# Side-chain swaps in a minibinder for integration host factor subunit beta

The target is integration host factor subunit beta from Verrucomicrobiota.

Target sequence: MPNITKRELAAQIADELNRNGRNLNQLDIVEILQVIVREVTRSLASGKHVMLRNFGVFHIHHSKAKIGRNPKDPAKIVPIPSRPVVKFRPGKELKESMANSNIRRLPVKRMSKSAKKSPAK

Starting binder: SSSGIIILIGMIIAYIPIEINLSLPGYDKEEVLEQIQEFIELFEASNNENAKKFAEELKEIKKEIEEES

A model of the two together, with the target as the first chain:
Amino acid sequence: MPNITKRELAAQIADELNRNGRNLNQLDIVEILQVIVREVTRSLASGKHVMLRNFGVFHIHHSKAKIGRNPKDPAKIVPIPSRPVVKFRPGKELKESMANSNIRRLPVKRMSKSAKKSPAK
Amino acid sequence: SSSGIIILIGMIIAYIPIEINLSLPGYDKEEVLEQIQEFIELFEASNNENAKKFAEELKEIKKEIEEES
């Protein structure tokens, strides 16, 4: 499934860049995305943060260790260890730019992380 | 316009961590599903047609992960 999403993203990049009469190859854009992913992975694996100046920071977040249960045997406790999760922390300017691009339609939820959009009307 | 470029940059920024996380052996399914859901909500709220299309692609990925029990 990630290959399908990569192809669709590459097509949108090509559509944006080719609007000015360029003729960029979608396969080359797919390769660029692959290189970016590998280089971000390599940098994070070496213990570095990856900063996109004016946009934000890629970093590793360690999920909290917890106790799970097998759905087929709920009486058994299954330890779930802390695991690395790659996240992006957007900077102030990117947050404001994306909020201005998202036209508001909903009231603000008081406590929900899932309501990161600008809900004003 | 500049609004379209910011949305495109946002989609690339969302793609990168999802792709890396899904490539990790034994990745934290719950955390990755939550991350995908946050991006779905961000892009779905946009009036930009490319952002809405990308949100639909993320929904397909989320559904596929949920079905992989």

Every structure and binding effect here is a computational prediction, with no experimental measurement behind it.

## 1. Binder positions 6, 7, 16 and 28

With valine in place of Ile6, leucine in place of Ile7, arginine in place of Ile16 and tryptophan in place of Asp28, the binder is predicted to bind far worse. No reliable complex emerges, so the start remains the working design.

Ile16 lies against the target's hydrophobic Ile36, Val40 and Phe58, a likely poor home for arginine's charge. Tryptophan also cannot keep Asp28's salt bridge to target Arg83. Either could contribute.

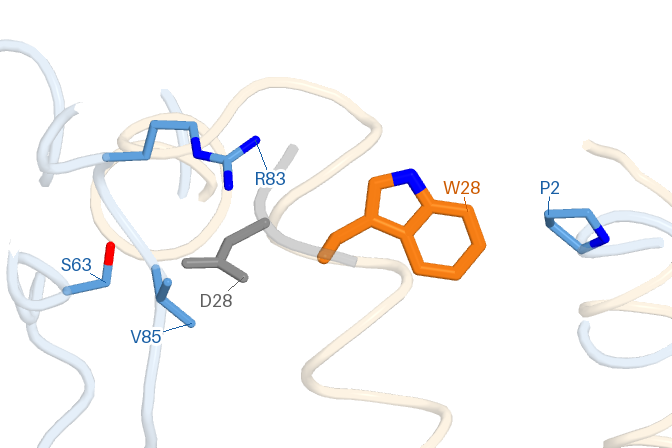
Tryptophan in place of Asp28, laid onto the earlier pose near target Ser63 and Arg83, with the old side chain gray, the new one orange and target residues blue. Only one of the repeated predictions is pictured each time, with dashes for its possible hydrogen bonds; the discussion ignores those that don't recur across predictions.

## 2. Binder positions 7 and 11

Valine in place of Ile7 and glutamine in place of Met11 give a better predicted binder, which becomes the working design.

Both sit in the first helix. Ile7 only grazed the target, whereas valine rests on target Met98. Methionine leaned on target Gln12; glutamine's amide hydrogen-bonds to it while the side chain also reaches target Leu9. Binder residues 45 to 47 gain hydrogen bonds to target Ser101 and Asn102, though Asp28 loses its salt bridge. The swaps' separate shares are unknown.

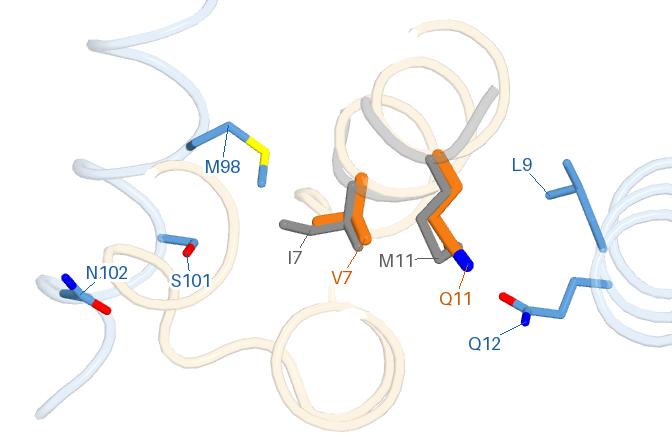
Valine in place of Ile7 and glutamine in place of Met11, with target Leu9, Gln12 and Met98.

## 3. Binder positions 3 and 16

This mutant has lysine in place of Ser3 and threonine in place of Ile16, and is expected to be a much weaker binder.

It has no dependable docked structure. Ser3 hardly meets the target, so suspicion falls on threonine, which is smaller than isoleucine and would bring a hydroxyl into a greasy patch.

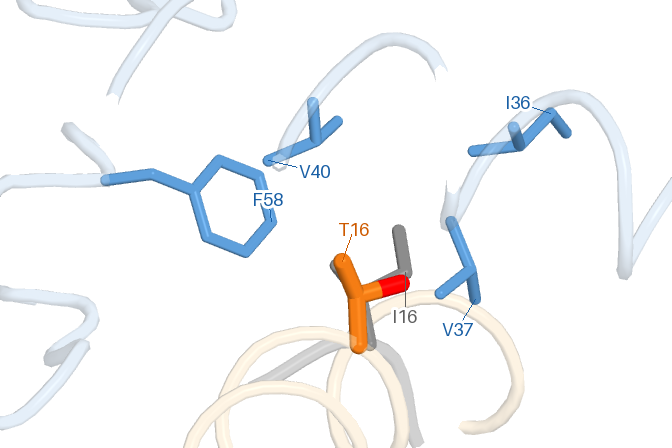
Threonine in place of Ile16, laid onto the earlier pose beside target Ile36, Val40 and Phe58.

## 4. Binder positions 16 and 47

Putting valine in place of Ile16 and threonine in place of Asn47 is predicted to weaken binding sharply.

Again the binder's placement is uncertain. Valine is hydrophobic but one carbon shorter, so it may underfill the patch. The loop residue Asn47 touches target Asn102 and hydrogen-bonds to it through the backbone, an arrangement that branched threonine could disturb.

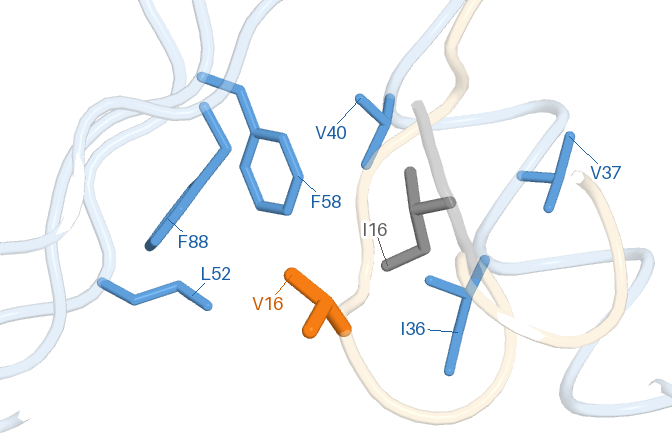
Valine in place of Ile16, laid onto the earlier pose among target Ile36, Val40 and Phe58.

## 5. Binder positions 8 and 15

With arginine in place of Leu8 and glutamate in place of Tyr15, the mutant comes out far behind in the prediction.

In the working design, Leu8 covers target Gln12, Ile13 and Glu16, and Tyr15 spreads over target Lys6, Leu9 and Val37. The new charges have potential partners nearby, but no credible complex forms. Losing so much nonpolar contact probably outweighs any attraction.

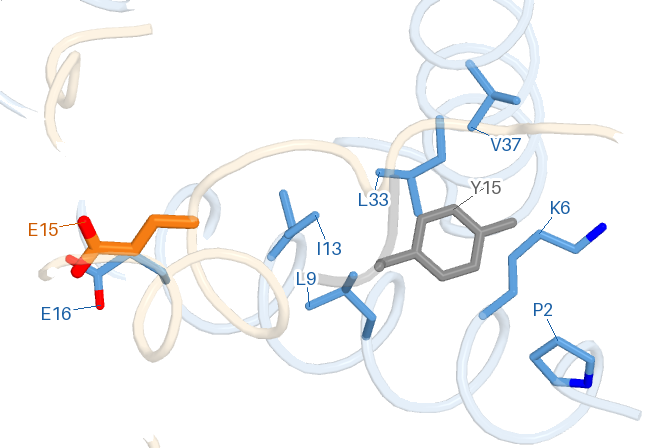
Glutamate in place of Tyr15, laid onto the earlier pose near target Lys6, Leu9 and Val37.

## 6. Binder positions 8 and 48

Glycine in place of Leu8 and aspartate in place of Asn48 make a much poorer predicted binder.

The complex is too uncertain to inspect. Asn48 merely brushes target Ser101, making glycine the likelier cause: it removes the side chain covering target Ile13 and tends to loosen helices.

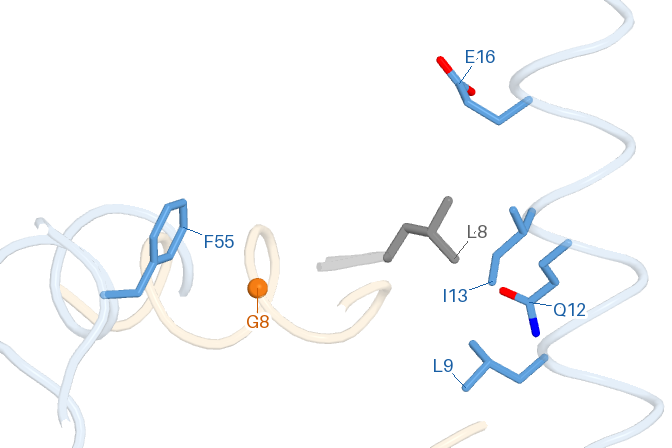
Glycine in place of Leu8, laid onto the earlier pose by target Gln12, Ile13 and Glu16.

## 7. Binder positions 21 and 22

A mutant with tyrosine in place of both Asn21 and Leu22 is predicted to bind far worse.

Asn21, near the end of the first helix, hydrogen-bonds to the backbone of target Val86 in a strand, while Leu22 skims target Pro2. No trustworthy arrangement is found for the mutant. The bulky rings may crowd this spot and sacrifice the short amide's bond.

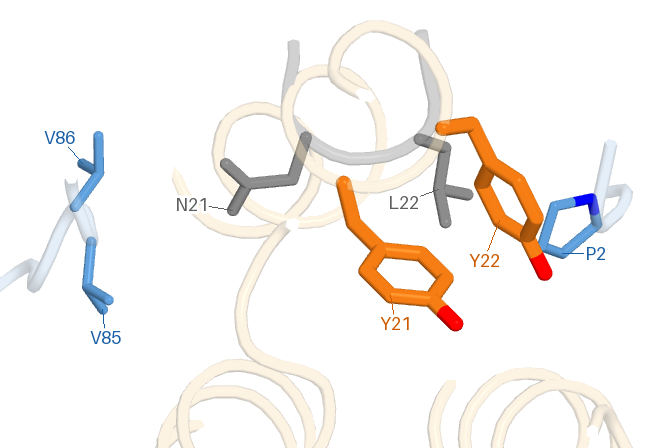
Tyrosine in place of Asn21 and Leu22, with target Pro2, Val85 and Val86.

## 8. Binder positions 24 and 57

Methionine in place of Leu24, together with glutamine in place of Glu57, is predicted to strengthen binding. Both swaps join the working design.

Glu57, in the third helix, sat close to another negative charge, target Glu8. Glutamine has a similar shape but is neutral, and hydrogen-bonds to Glu8. Trading repulsion for attraction plausibly explains the gain, although that swap is not tested alone. Like leucine, the loop methionine makes only light contact around target Pro84.

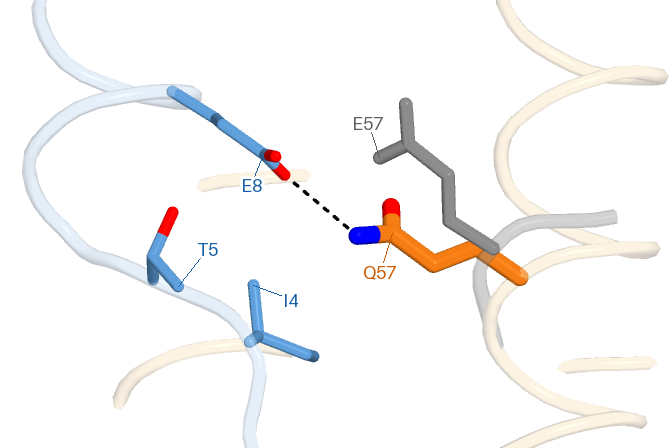
Glutamine in place of Glu57, with target Thr5 and Glu8.

## 9. Binder positions 10, 17, 26 and 32

Here alanine in place of Gly10, valine in place of Pro17, tyrosine in place of Gly26 and leucine in place of Val32 come out ahead in the prediction. All four are carried forward.

Ala10 reaches target Met98, where glycine had no steady contact. Val17 keeps proline's contact with target Phe58 and exchanges target Val86 for Lys87. Tyr26 rests on target Pro84, replacing glycine's backbone hydrogen bond to target Arg83, and Leu32 grazes target Val85.

Removing a glycine and a proline may also steady the first helix, whose Ile12, Ile13 and Ile16 all gain contacts. No single swap can claim the credit.

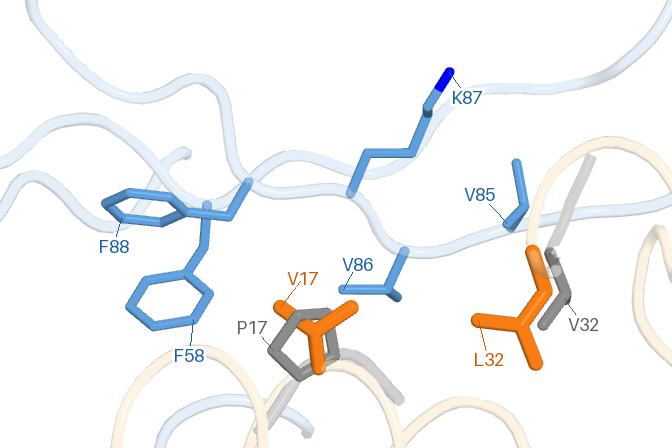
Valine in place of Pro17 and leucine in place of Val32, with target Phe58, Val85 and Lys87.

## 10. Binder positions 16 and 20

With valine in place of Ile16 and histidine in place of Ile20, the design is expected to be a far weaker binder.

Valine loses touch with target Ile36, consistent with underfilling. Histidine hydrogen-bonds to target Thr41 but gives up isoleucine's contact with target Val40. Binder Ile12 and Ile13 also lose contacts, suggesting that the new bond cannot pay for a looser hydrophobic fit.

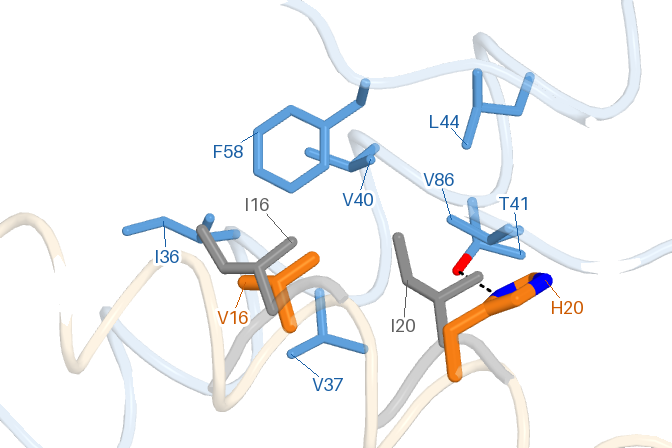
Valine in place of Ile16 and histidine in place of Ile20, with target Ile36, Val40 and Thr41.

## 11. Binder positions 8, 14, 20 and 54

Tyrosine in place of Leu8, glutamate in place of Ala14, proline in place of Ile20 and tyrosine in place of Phe54 are predicted to weaken binding greatly.

No convincing complex remains. Ala14 and Phe54 have little target contact to lose. More likely, tyrosine is too bulky at position 8, or proline distorts the helix where Ile20 meets target Val40 and Val86.

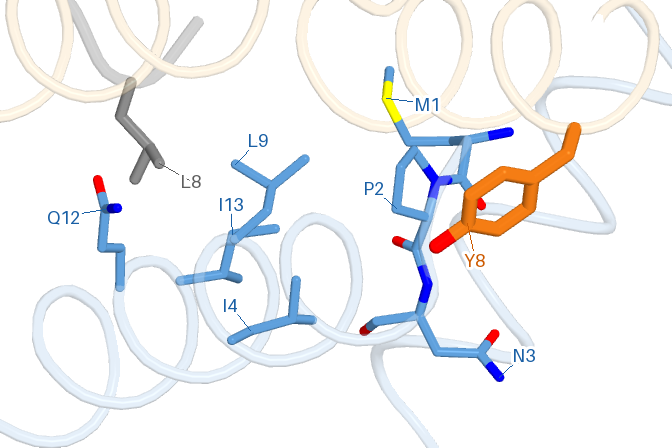
Tyrosine in place of Leu8, laid onto the earlier pose near target Leu9, Gln12 and Ile13.

## 12. Binder positions 7 and 47

Isoleucine in place of Val7 and aspartate in place of Asn47 leave predicted binding about the same, and the working design stands.

Isoleucine touches target Met98 just as valine does, hinting that glutamine mattered more in mutant 2. Asn47 by now only skims target Ser101 and Asn102, and aspartate stays similarly peripheral.

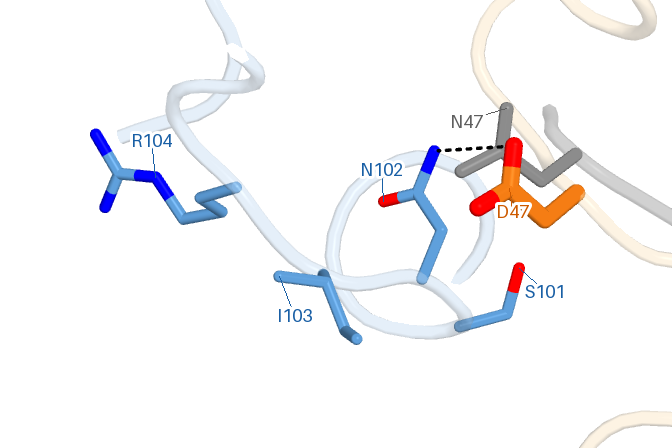
Aspartate in place of Asn47, with target Ser101 and Asn102.

## 13. Binder positions 26 and 49

With phenylalanine in place of Tyr26 and arginine in place of Glu49, the prediction comes out roughly level, so neither swap is kept.

Phenylalanine stays on target Pro84 and adds target Arg83, suggesting that tyrosine's hydroxyl is dispensable. Position 49 has no steady target contact with either charge.

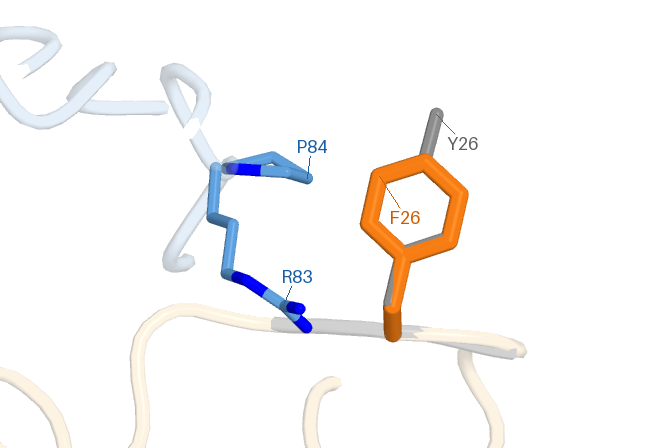
Phenylalanine in place of Tyr26, with target Arg83 and Pro84.

## 14. Binder positions 7 and 15

Alanine in place of Val7 and phenylalanine in place of Tyr15 are predicted to bind about as well as the working design, which is retained.

Even alanine reaches target Met98. Phenylalanine preserves tyrosine's contacts with target Met1, Lys6, Leu9, Leu33 and Val37, so the ring appears to do the work.

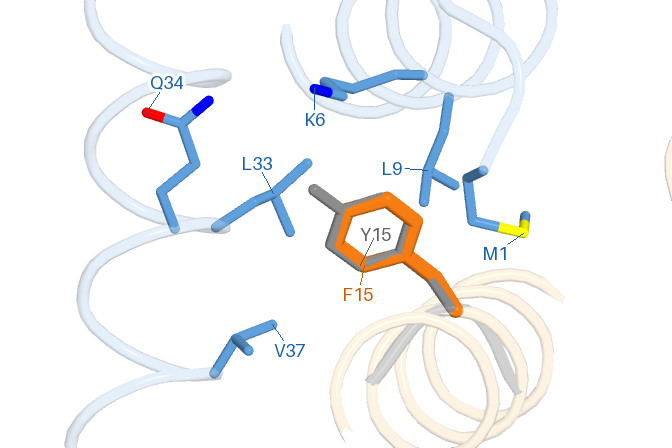
Phenylalanine in place of Tyr15, with target Met1, Lys6, Leu9, Leu33 and Val37.

## 15. Binder positions 6, 11, 16 and 19

The mutant with glutamine in place of Ile6, methionine in place of Gln11, leucine in place of Ile16 and alanine in place of Glu19 is a poorer predicted binder.

Each swap gives something up. Gln6 loses target Phe55, Met11 cannot keep the hydrogen bond to target Gln12, and Ala19 drops the one to target Met1's backbone. Leucine matches isoleucine's size but branches differently and misses target Val40. Any of these losses could matter.

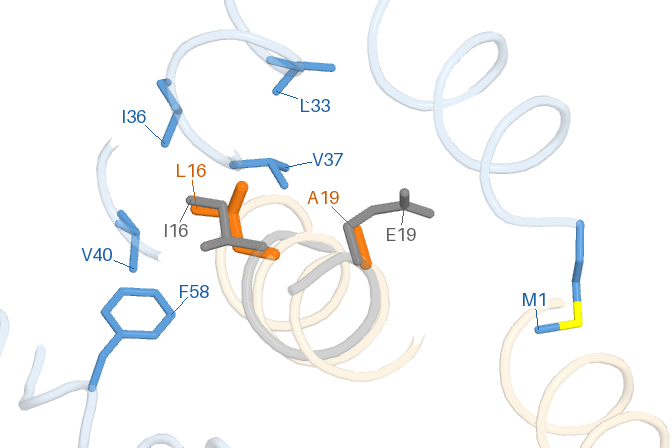
Leucine in place of Ile16 and alanine in place of Glu19, with target Met1, Val37 and Val40.

## 16. Binder positions 8, 18, 19 and 43

Isoleucine in place of Leu8, proline in place of Ile18, glutamine in place of Glu19 and tyrosine in place of Phe43 fall far behind in the prediction.

Ile8 no longer reaches target Gln12, and positions 18 and 19 both let go of target Met1. Tyr43 keeps phenylalanine's contact with target Met98. Proline, which cannot donate a backbone hydrogen bond, may unsettle the helix, whose Val7, Ile13 and Tyr15 also shed contacts.

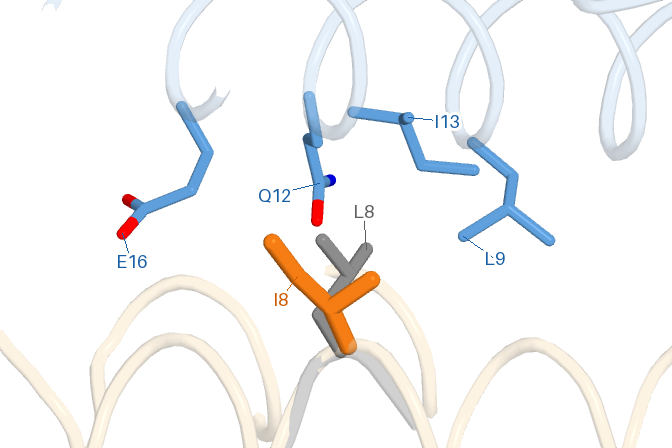
Isoleucine in place of Leu8, with target Gln12, Ile13 and Glu16.

## 17. Binder positions 30 and 35

With arginine in place of Glu30 and aspartate in place of Gln35, the binder is predicted to bind much worse.

Both are in the second helix. Glu30 had no steady contact in the working design, but arginine puts a positive charge near target Lys66. Aspartate forms a salt bridge with target Lys87 yet loses glutamine's hydrogen bond to the backbone of target Phe88. The repulsion, the lost bond or both apparently outweigh the bridge.

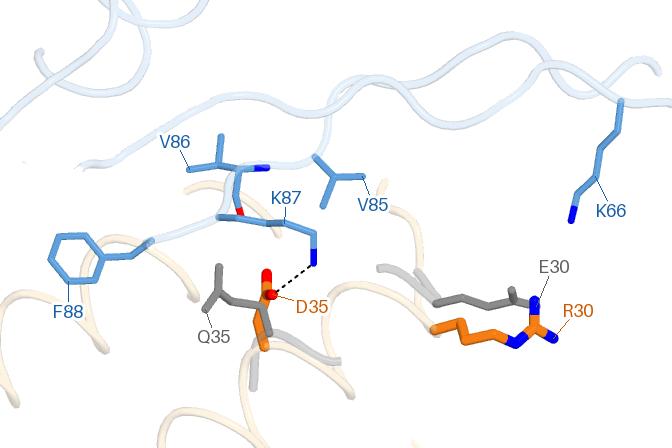
Arginine in place of Glu30 and aspartate in place of Gln35, with target Lys66, Lys87 and Phe88.

## 18. Binder positions 39 and 61

Serine in place of Phe39 and methionine in place of Ile61 give what is expected to be a weaker binder.

Methionine keeps isoleucine's contacts with target Met1 and Pro2. Serine, however, abandons target Phe88, and binder Ile6 and Ile13 both slip off target Phe55. The missing ring is the more plausible cause.

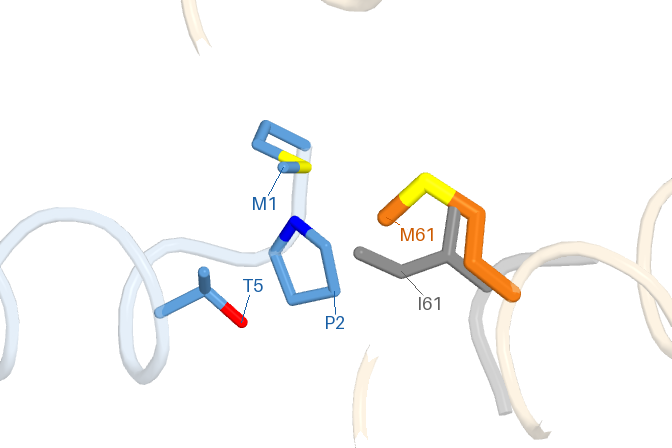
Methionine in place of Ile61, with target Met1, Pro2 and Thr5.

## The final design

The best design overall is mutant 9, which includes the swaps from mutants 2 and 8. It is predicted to bind far better than the start, with a confidently modelled interface.

Final binder: SSSGIIVLIAQIIAYIVIEINLSMPYYDKEELLEQIQEFIELFEASNNENAKKFAEQLKEIKKEIEEES

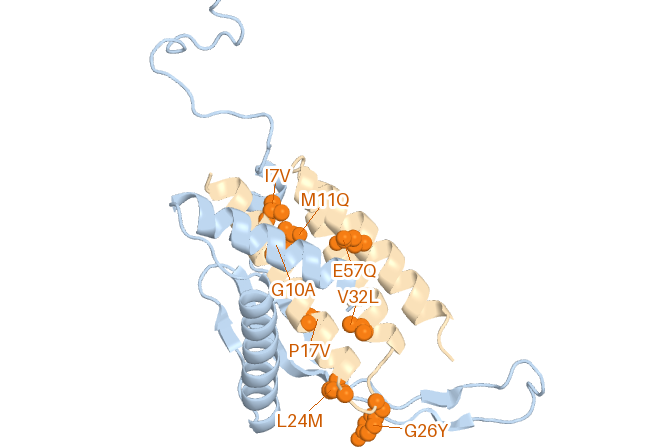
The final complex, with the target pale blue, the binder pale orange and side chains that differ from the start as orange spheres.

## What this target wants

The predictions favor a first helix with a closely fitted hydrophobic face. Binder Leu8, Ile12, Ile13, Ile16 and Ile20 cover a surface running from target Leu9 and Ile13 to Val40, Phe55 and Phe58. Every mutant altering position 8, 16 or 20 fares worse in the prediction, though always alongside other swaps. Position 15 suits either tyrosine or phenylalanine, and the second helix appears to benefit from Phe39 against target Phe88.

Around that core, the predictions favor neutral amides: binder Gln11 for target Gln12, Gln57 for target Glu8, and Asn21 and Gln35 for the backbone of the target's strand. Position 7 tolerates alanine, valine or isoleucine, position 26 takes either ring tested, and position 49 seems indifferent to charge.

They argue against glycine or proline within the first helix, charged, polar or undersized side chains on its hydrophobic face, and like charges next to target Glu8 or Lys66.